# Fitting a minibinder to ribose 1,5-bisphosphate phosphokinase

How does a small helical protein grip a surface where arginines, exposed backbone and greasy side chains lie close together? Covering the greasy parts is favorable, but every polar group stripped of water needs a new partner. That is the problem at this site on ribose 1,5-bisphosphate phosphokinase from Alphaproteobacteria.

Target sequence: MTEKFSKVGTLIFVVGPSGSGKDTLINSAKGFLSKEKFTFITREITRSADAGGEDHIEISKRNFDRKVKAGEYALHWQANGHCYGINKELNQLLSDGKTIVLNGSRAAVSTARELYPQLQIVQINVPVEILRNRLKERKRETEQEIEARLSRATEWRLEEEGLHHFSNDQPIELSIKSFVSLLNRIS

Starting minibinder, 68 residues: QYGGASEEEYREMVRIARDIWEYLQELAAKGEITPEEARKDLVEITREHMEDDLPEVVKRVIEEVLSQ

Structure prediction before any mutation:
């Protein structure tokens, strides 16, 4: 392969449950990634911007529906009583060879794969704090035994092209470095 | 349908939830938690680990595991 034949860009969907640290990882990574190579697109959501967590663009249901009808979204979906949209600029950025990092959700993965078969998914996995804390309270197993069993029980074993597991289980500074390294390897 | 998850992703979610359930059942058998606590913990842990805008999918995963 030569640089003369520029590749289509890379679409990276970052997914993970609420409280996974996904938003923090994405926002922190912006400062460590090449701005020539990486672009981040903000979602438009019918959820209040003041609801917390993610930096998104708040949009009314009426305006969302208008934009869907007008073909202004490259990708849109519904989850948890809210509508989500990604602006059509996504397609031009991909054509320009950019690597695009999206704050995604598992609800959108099926739709996104249909539209973008080369989709790369980074799945953020987190320790299961609820069970860990409960067992520590009872002191019937050591923290080591609990961590070993929880790690084994919650291990994702699905492997497929374009699926990347990321364990957000280190101090934040180390996790950011590892996350940035992963995004650079995918691009 | 699987509410936005692929069939393979759904089956992996069920497998993980089943592995969590097996551990909780071991704890219940040892008397470390009650059977009621084990069921409650399955629901809470599965949601914490894998609910990502898919509350109905996760509910279905839990129901499938508990129905075995």

Every structure and change in binding here comes from computation, not experiment. Each step compares a variant with the incumbent, the best design so far. All substitutions are in the binder.

## Step 1: arginine 15 to glycine, glutamate 48 to threonine, aspartate 52 to arginine

Problem: Binder Arg15, in helix 1, grazes target Arg157. Binder Glu48, in helix 2, hydrogen-bonds to the target backbone at Glu129 and Ile130, as loop residue Asp52 does at Gly16 and Arg106. What happens when all three change?

Solution: The variant is predicted to bind far more weakly and has no reliable pose. Glycine may loosen the helix, and the charge reversal may suit this basic site poorly.

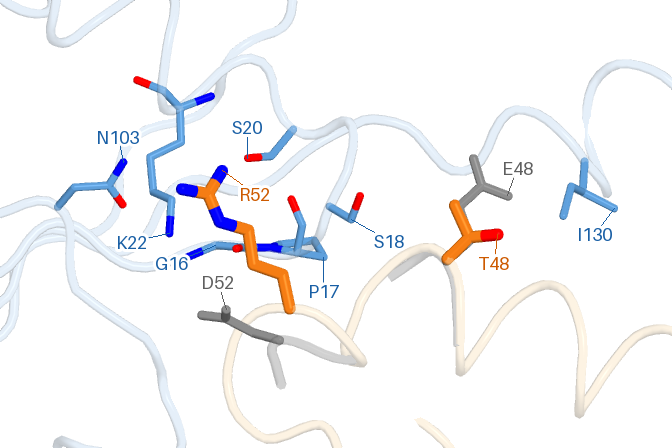
Aspartate 52 to arginine and glutamate 48 to threonine, overlaid on the earlier pose near target Gly16, Lys22 and Ile130, with old side chains gray, new ones orange and target residues blue. Here and below, any dashes link polar atoms that lie close in one sampled model; the discussion ignores those that don't recur across predictions.

## Step 2: tyrosine 23 to methionine, glutamate 48 to leucine

Problem: Binder Tyr23, in helix 1, rests against target Leu131, Leu135 and Arg149 and hydrogen-bonds to Glu141. Can nonpolar residues replace it and the backbone-binding Glu48?

Solution: The pair is expected to hurt. The pose is uncertain, but neither new side chain can supply the old hydrogen bonds, which may matter.

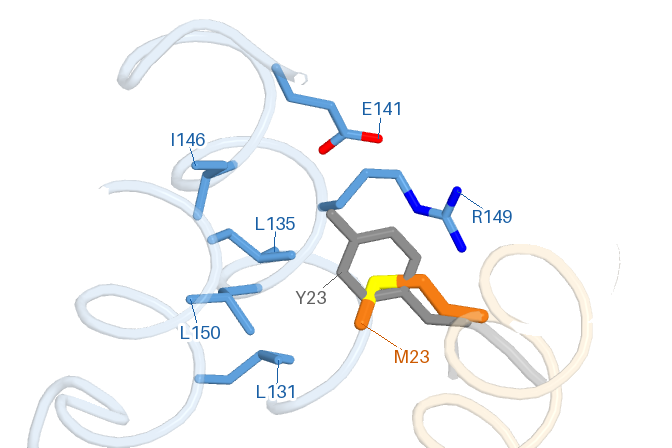
Tyrosine 23 to methionine, overlaid on the earlier pose near target Leu131, Glu141 and Arg149.

## Step 3: glycine 3 to arginine, alanine 5 to valine

Problem: In the binder's opening loop, Gly3 brushes target Ala107, while Ala5 has no lasting partner. Do larger residues matter here?

Solution: By the model, this variant is far more likely to bind, and it becomes the incumbent. Binder Val5 just reaches target Arg106, and binder Arg3 holds nothing steadily. Packing shifts elsewhere, but the contacts do not explain so large a gain.

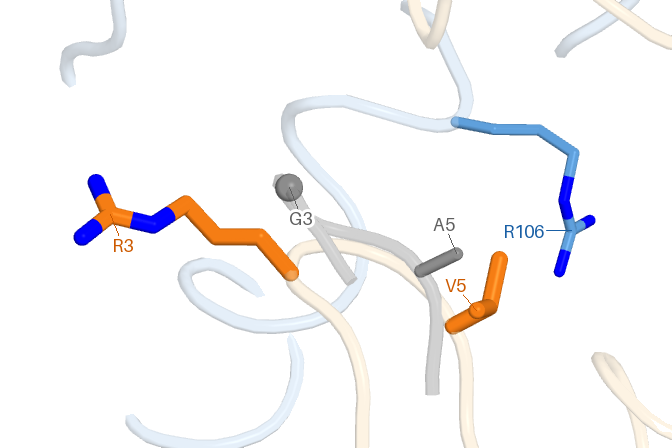
Glycine 3 to arginine and alanine 5 to valine, with target Arg106.

## Step 4: glutamate 8 to aspartate, glutamate 26 to lysine

Problem: Along helix 1, binder Glu8 lies against target Leu158, and binder Glu26 forms a salt bridge with target Arg149. What if one shortens and the other reverses charge?

Solution: Predicted binding is much weaker. Binder Asp8 keeps its contact, but Lys26 has no steady partner, making the lost salt bridge a likely cause.

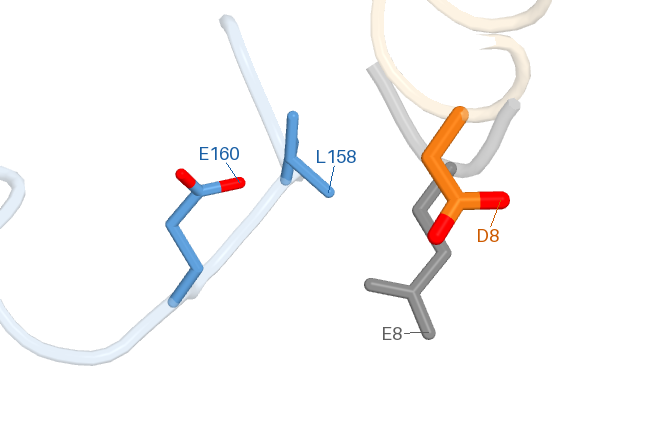
Glutamate 8 to aspartate, with target Leu158 and Glu160.

## Step 5: glutamate 9 to tryptophan, isoleucine 33 to methionine

Problem: Binder Glu9, in helix 1, pairs with target Arg106 but sits near the like-charged Glu160. Binder loop residue Ile33 touches target Arg138. How do tryptophan and methionine compare?

Solution: They are expected to hurt badly. Binder Trp9 spreads across target Arg106, Trp156 and Leu158, while binder Met33 makes only glancing contact. The added packing may not repay the missing salt bridge.

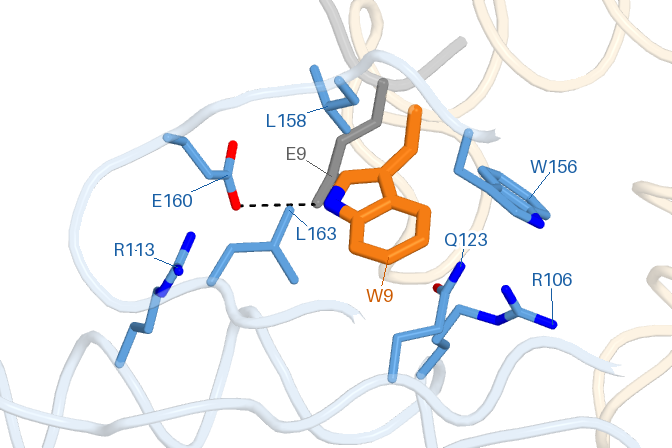
Glutamate 9 to tryptophan, with target Arg106, Trp156 and Leu158.

## Step 6: isoleucine 16 to glutamine, methionine 50 to leucine

Problem: Binder Ile16, in helix 1, meets target Thr154 and Trp156, and binder loop residue Met50 touches the same tryptophan. How does a more polar pair fare?

Solution: It is predicted to bind more tightly and becomes the incumbent. Both positions keep their partners, and binder Gln16 adds target Ala153. An amide may suit this partly polar patch, though neither substitution is tested alone.

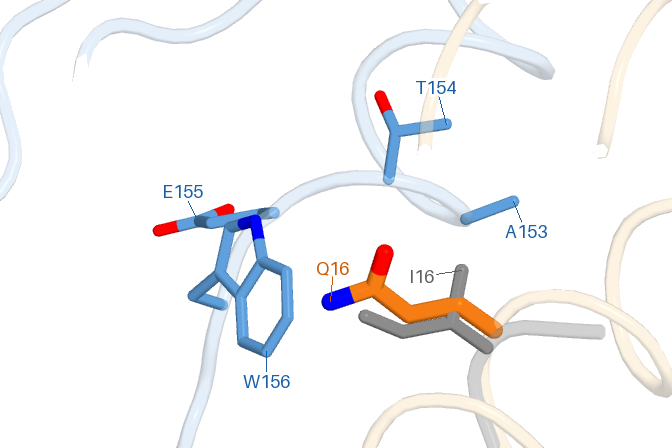
Isoleucine 16 to glutamine, with target Ala153, Thr154 and Trp156.

## Step 7: glutamine 16 to isoleucine, arginine 47 to leucine

Problem: Binder Gln16 touches target Ala153, Thr154 and Trp156, whereas binder Arg47, in helix 2, has no steady target partner. What if both become nonpolar?

Solution: Binding is far less likely, by the model. Binder Ile16 loses target Ala153, and binder Leu47 remains unengaged. The result fits a preference for glutamine, but losing the arginine could also contribute.

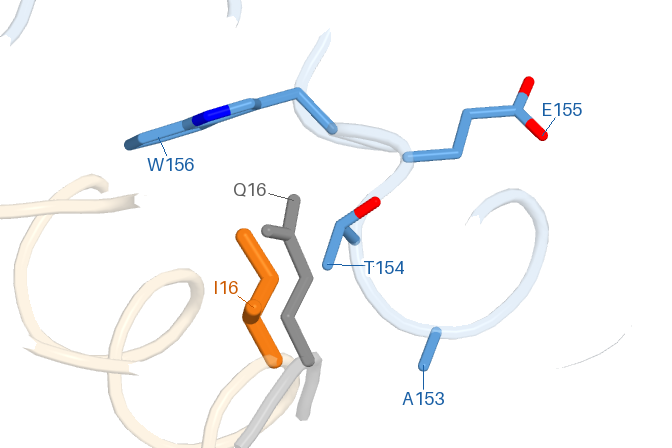
Glutamine 16 to isoleucine, with target Ala153, Thr154 and Trp156.

## Step 8: tyrosine 23 to isoleucine, arginine 47 to leucine

Problem: Binder Tyr23 now hydrogen-bonds to target Glu141 and leans on Ile146 and Arg149. What follows from shrinking it while replacing the unpartnered binder Arg47?

Solution: The combination is expected to hurt greatly. Binder Ile23 meets target Leu131, Leu135 and Arg149, while binder Leu47 again finds no partner. Target Glu141 loses its hydrogen bond and its salt bridge to binder Lys30, perhaps without adequate compensation in this pose.

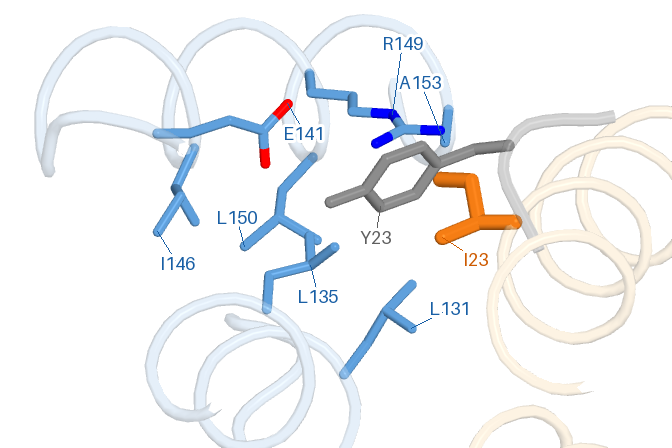
Tyrosine 23 to isoleucine, with target Leu131, Leu135, Glu141 and Arg149.

## Step 9: arginine 3 to glycine, aspartate 41 to phenylalanine, arginine 47 to leucine

Problem: Binder Asp41, in helix 2, touches target Leu135 and pairs with Arg138. Neither binder arginine holds the target. What does removing all three charges do?

Solution: The variant is predicted to bind much more weakly, with no dependable pose to explain why. Binder Leu47 is a recurring suspect, although it is never isolated.

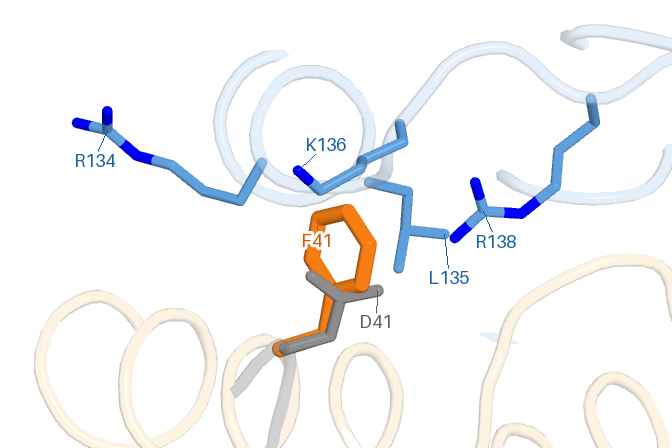
Aspartate 41 to phenylalanine, overlaid on the earlier pose near target Arg134, Leu135 and Arg138.

## Step 10: glutamine 16 to isoleucine, aspartate 41 to phenylalanine

Problem: Binder Gln16 covers the patch around target Thr154, and binder Asp41 pairs with target Arg138. Can hydrophobic residues serve at both?

Solution: The model makes binding much less likely. Binder Phe41 reaches target Leu131 and Arg134, but binder Ile16 again loses target Ala153. Polar links to target Glu141 also disappear, and these losses plausibly outweigh the ring's packing.

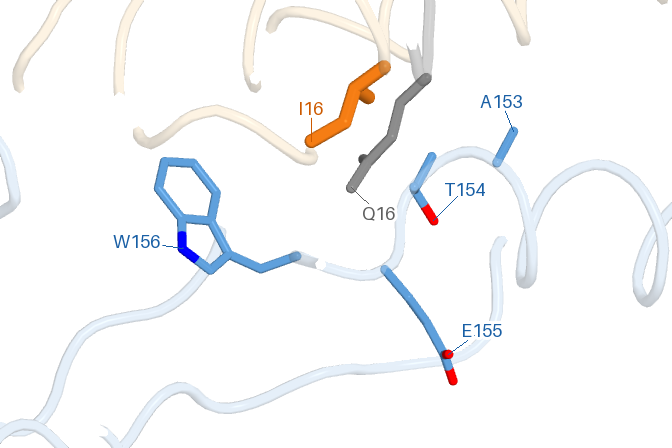
Glutamine 16 to isoleucine, with target Ala153 through Trp156.

## Step 11: aspartate 19 to asparagine, glutamate 32 to arginine

Problem: Binder Asp19, in helix 1, touches target Ala153, and binder loop residue Glu32 lies against target Arg140. How does a less acidic binder fare?

Solution: It is predicted to bind far more weakly, although binder Asn19 keeps its contact and binder Arg32 pairs with target Glu141. Added positive charge near target Arg138 and Arg140 may cost more than that bridge returns.

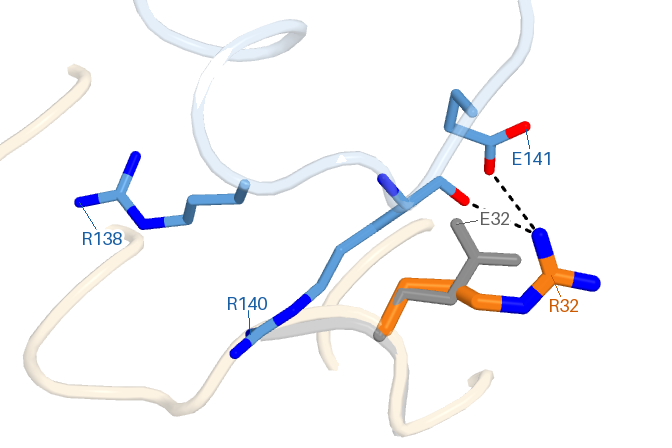
Glutamate 32 to arginine, with target Arg138, Arg140 and Glu141.

## Step 12: lysine 30 to glutamine, glutamate 51 to phenylalanine

Problem: Binder Lys30, in helix 1, forms a salt bridge with target Glu141, while binder loop residue Glu51 skims target Pro17. What if both become neutral?

Solution: This is expected to hurt severely, and no clear pose emerges. Losing the bridge or adding a bulky ring to the loop could be responsible.

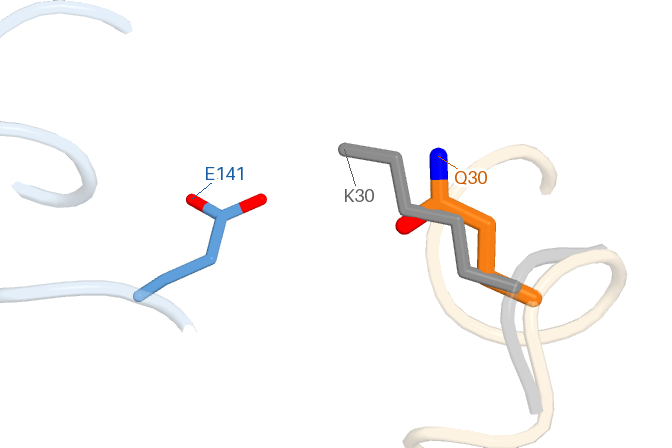
Lysine 30 to glutamine, overlaid on the earlier pose near target Glu141.

## Step 13: glutamate 8 to aspartate, aspartate 53 to glutamate

Problem: Binder Glu8 now grazes target Leu158, and binder loop residue Asp53 hydrogen-bonds to target Asn80 and Ser105. Does length matter when charge is preserved?

Solution: By the model, this variant is far less likely to bind. Binder Glu53 trades target Asn80 for Tyr84, while binder Asp8 keeps its light contact. The longer acid may fit poorly, or aspartate may weaken helix 1, which would also fit step 4.

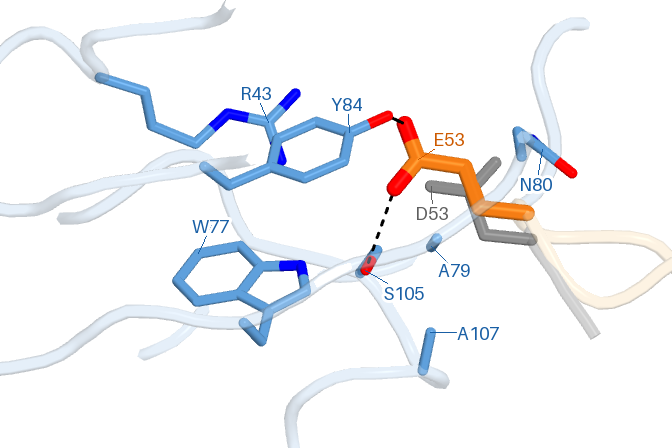
Aspartate 53 to glutamate, with target Asn80, Tyr84 and Ser105.

## Step 14: glutamate 12 to threonine, glutamine 16 to arginine

Problem: Binder Glu12 lies along target Trp156 to Leu158 and hydrogen-bonds to the Arg157 backbone. One helical turn away, binder Gln16 also touches the tryptophan. What happens when both change?

Solution: Much weaker binding is predicted, without a trustworthy pose. Threonine may be too short for the hydrogen bond, and arginine may be repelled by target Arg157.

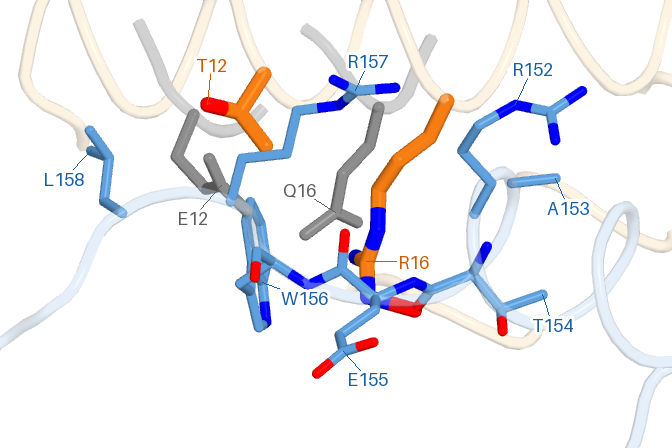
Glutamine 16 to arginine and glutamate 12 to threonine, with target Thr154, Trp156 and Arg157.

## Step 15: arginine 3 to glycine, tyrosine 23 to isoleucine, aspartate 41 to phenylalanine

Problem: Binder Arg3 has no steady partner, while Tyr23 and Asp41 make polar links to target Glu141 and Arg138, respectively. What do these substitutions do together?

Solution: They are expected to help, giving a new incumbent. The pose shifts: binder Ile23 meets target Arg149 and Leu150, binder Phe41 lies against target Leu131 and Arg134, and binder Gly3 brushes target Ala107. Each substitution appears earlier in a losing variant, but alongside binder Leu47 or Ile16. Those companions may have been the trouble, or the two hydrophobic residues may work best together.

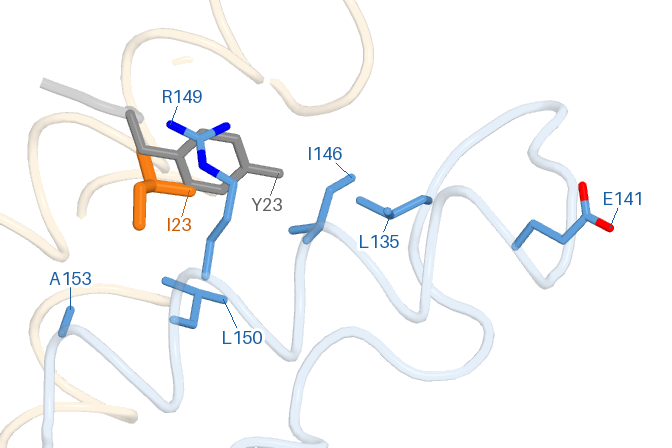
Tyrosine 23 to isoleucine, with target Glu141, Arg149 and Leu150.

## Step 16: glutamate 9 to phenylalanine, leucine 54 to aspartate

Problem: Binder Glu9 still pairs with target Arg106, and binder loop residue Leu54 touches target Ala107. Can the acidic and nonpolar roles be exchanged?

Solution: The variant is predicted to bind far more weakly. In a shifted pose, binder Phe9 reaches target Val109, Ile121 and Leu163, while binder Asp54 only grazes target Asn80. As in step 5, a ring seems a poor exchange for the salt bridge, though the lost leucine may also count.

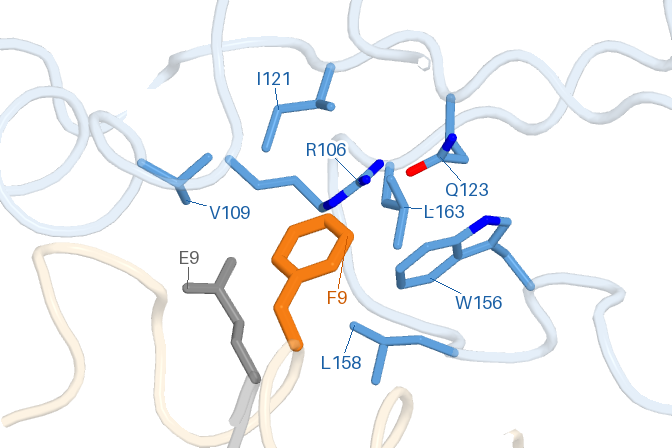
Glutamate 9 to phenylalanine, with target Arg106, Val109, Ile121 and Leu163.

## Step 17: aspartate 52 to asparagine, aspartate 53 to tyrosine

Problem: Binder Asp52 and Asp53 now form salt bridges with target Lys22 and Arg43, respectively. How do neutral polar residues compare?

Solution: Binding becomes far less likely, by the model, and the pose is unresolved. This region probably favors negative charge, which neither replacement offers.

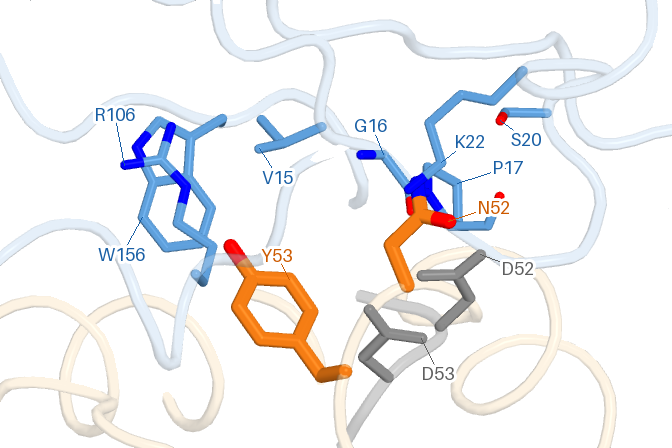
Aspartate 53 to tyrosine and aspartate 52 to asparagine, overlaid on the earlier pose near target Gly16, Lys22 and Arg106.

## Step 18: glutamate 9 to aspartate, glutamate 12 to aspartate, phenylalanine 41 to valine

Problem: Binder Glu9 pairs with target Arg106, binder Glu12 holds the backbone of target Arg157, and binder Phe41 covers target Leu131 and Arg134. What if all three shrink?

Solution: The change is expected to hurt greatly. Both aspartates pair with target Arg106, but binder Val41 scarcely reaches target Ile130, and binder Met13 loses target Trp156. Reduced packing and aspartate's poor helix propensity are plausible causes.

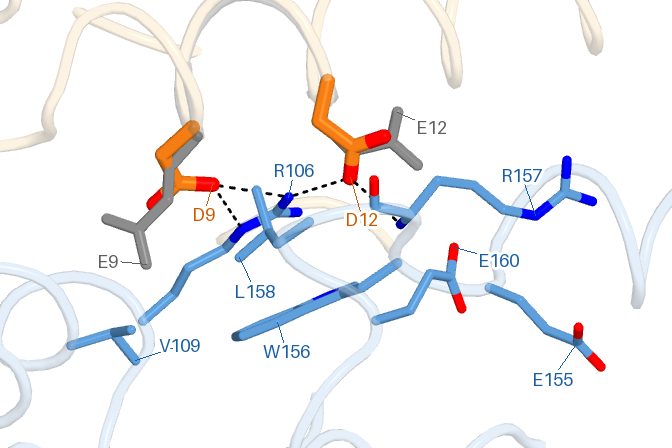
Glutamate 12 to aspartate and glutamate 9 to aspartate, with target Arg106, Trp156 and Arg157.

## The best design and what this target wants

The design from step 15 ranks highest and is predicted to bind far more tightly than the start. It carries Val5, Gln16, Ile23, Phe41 and Leu50, with glycine restored at position 3.

Final sequence: QYGGVSEEEYREMVRQARDIWEILQELAAKGEITPEEARKFLVEITREHLEDDLPEVVKRVIEEVLSQ

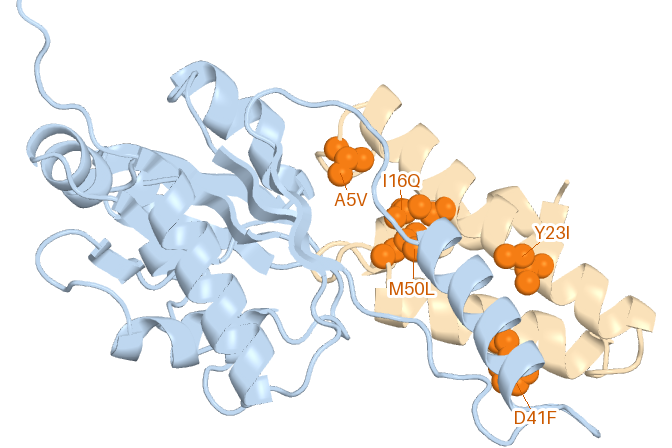
The final complex, with the target pale blue, the binder pale orange and side chains that differ from the start as orange spheres.

The predictions favor acids facing the target's positive charges: binder Glu9, Glu26, Asp52 and Asp53 pair with target Arg106, Arg149, Lys22 and Arg43, respectively. They also favor long polar side chains at binder positions 12 and 16, which reach the target backbone on either side of Trp156. Hydrophobic residues at binder positions 23 and 41, introduced together, cover target Leu150 and Leu131.

The predictions argue against neutralizing or reversing those acids, placing an aromatic ring at binder position 9, shortening helix 1 glutamates to aspartate, or putting leucine at position 47. Because every step combines substitutions, these preferences are firmer as a pattern than for any single residue.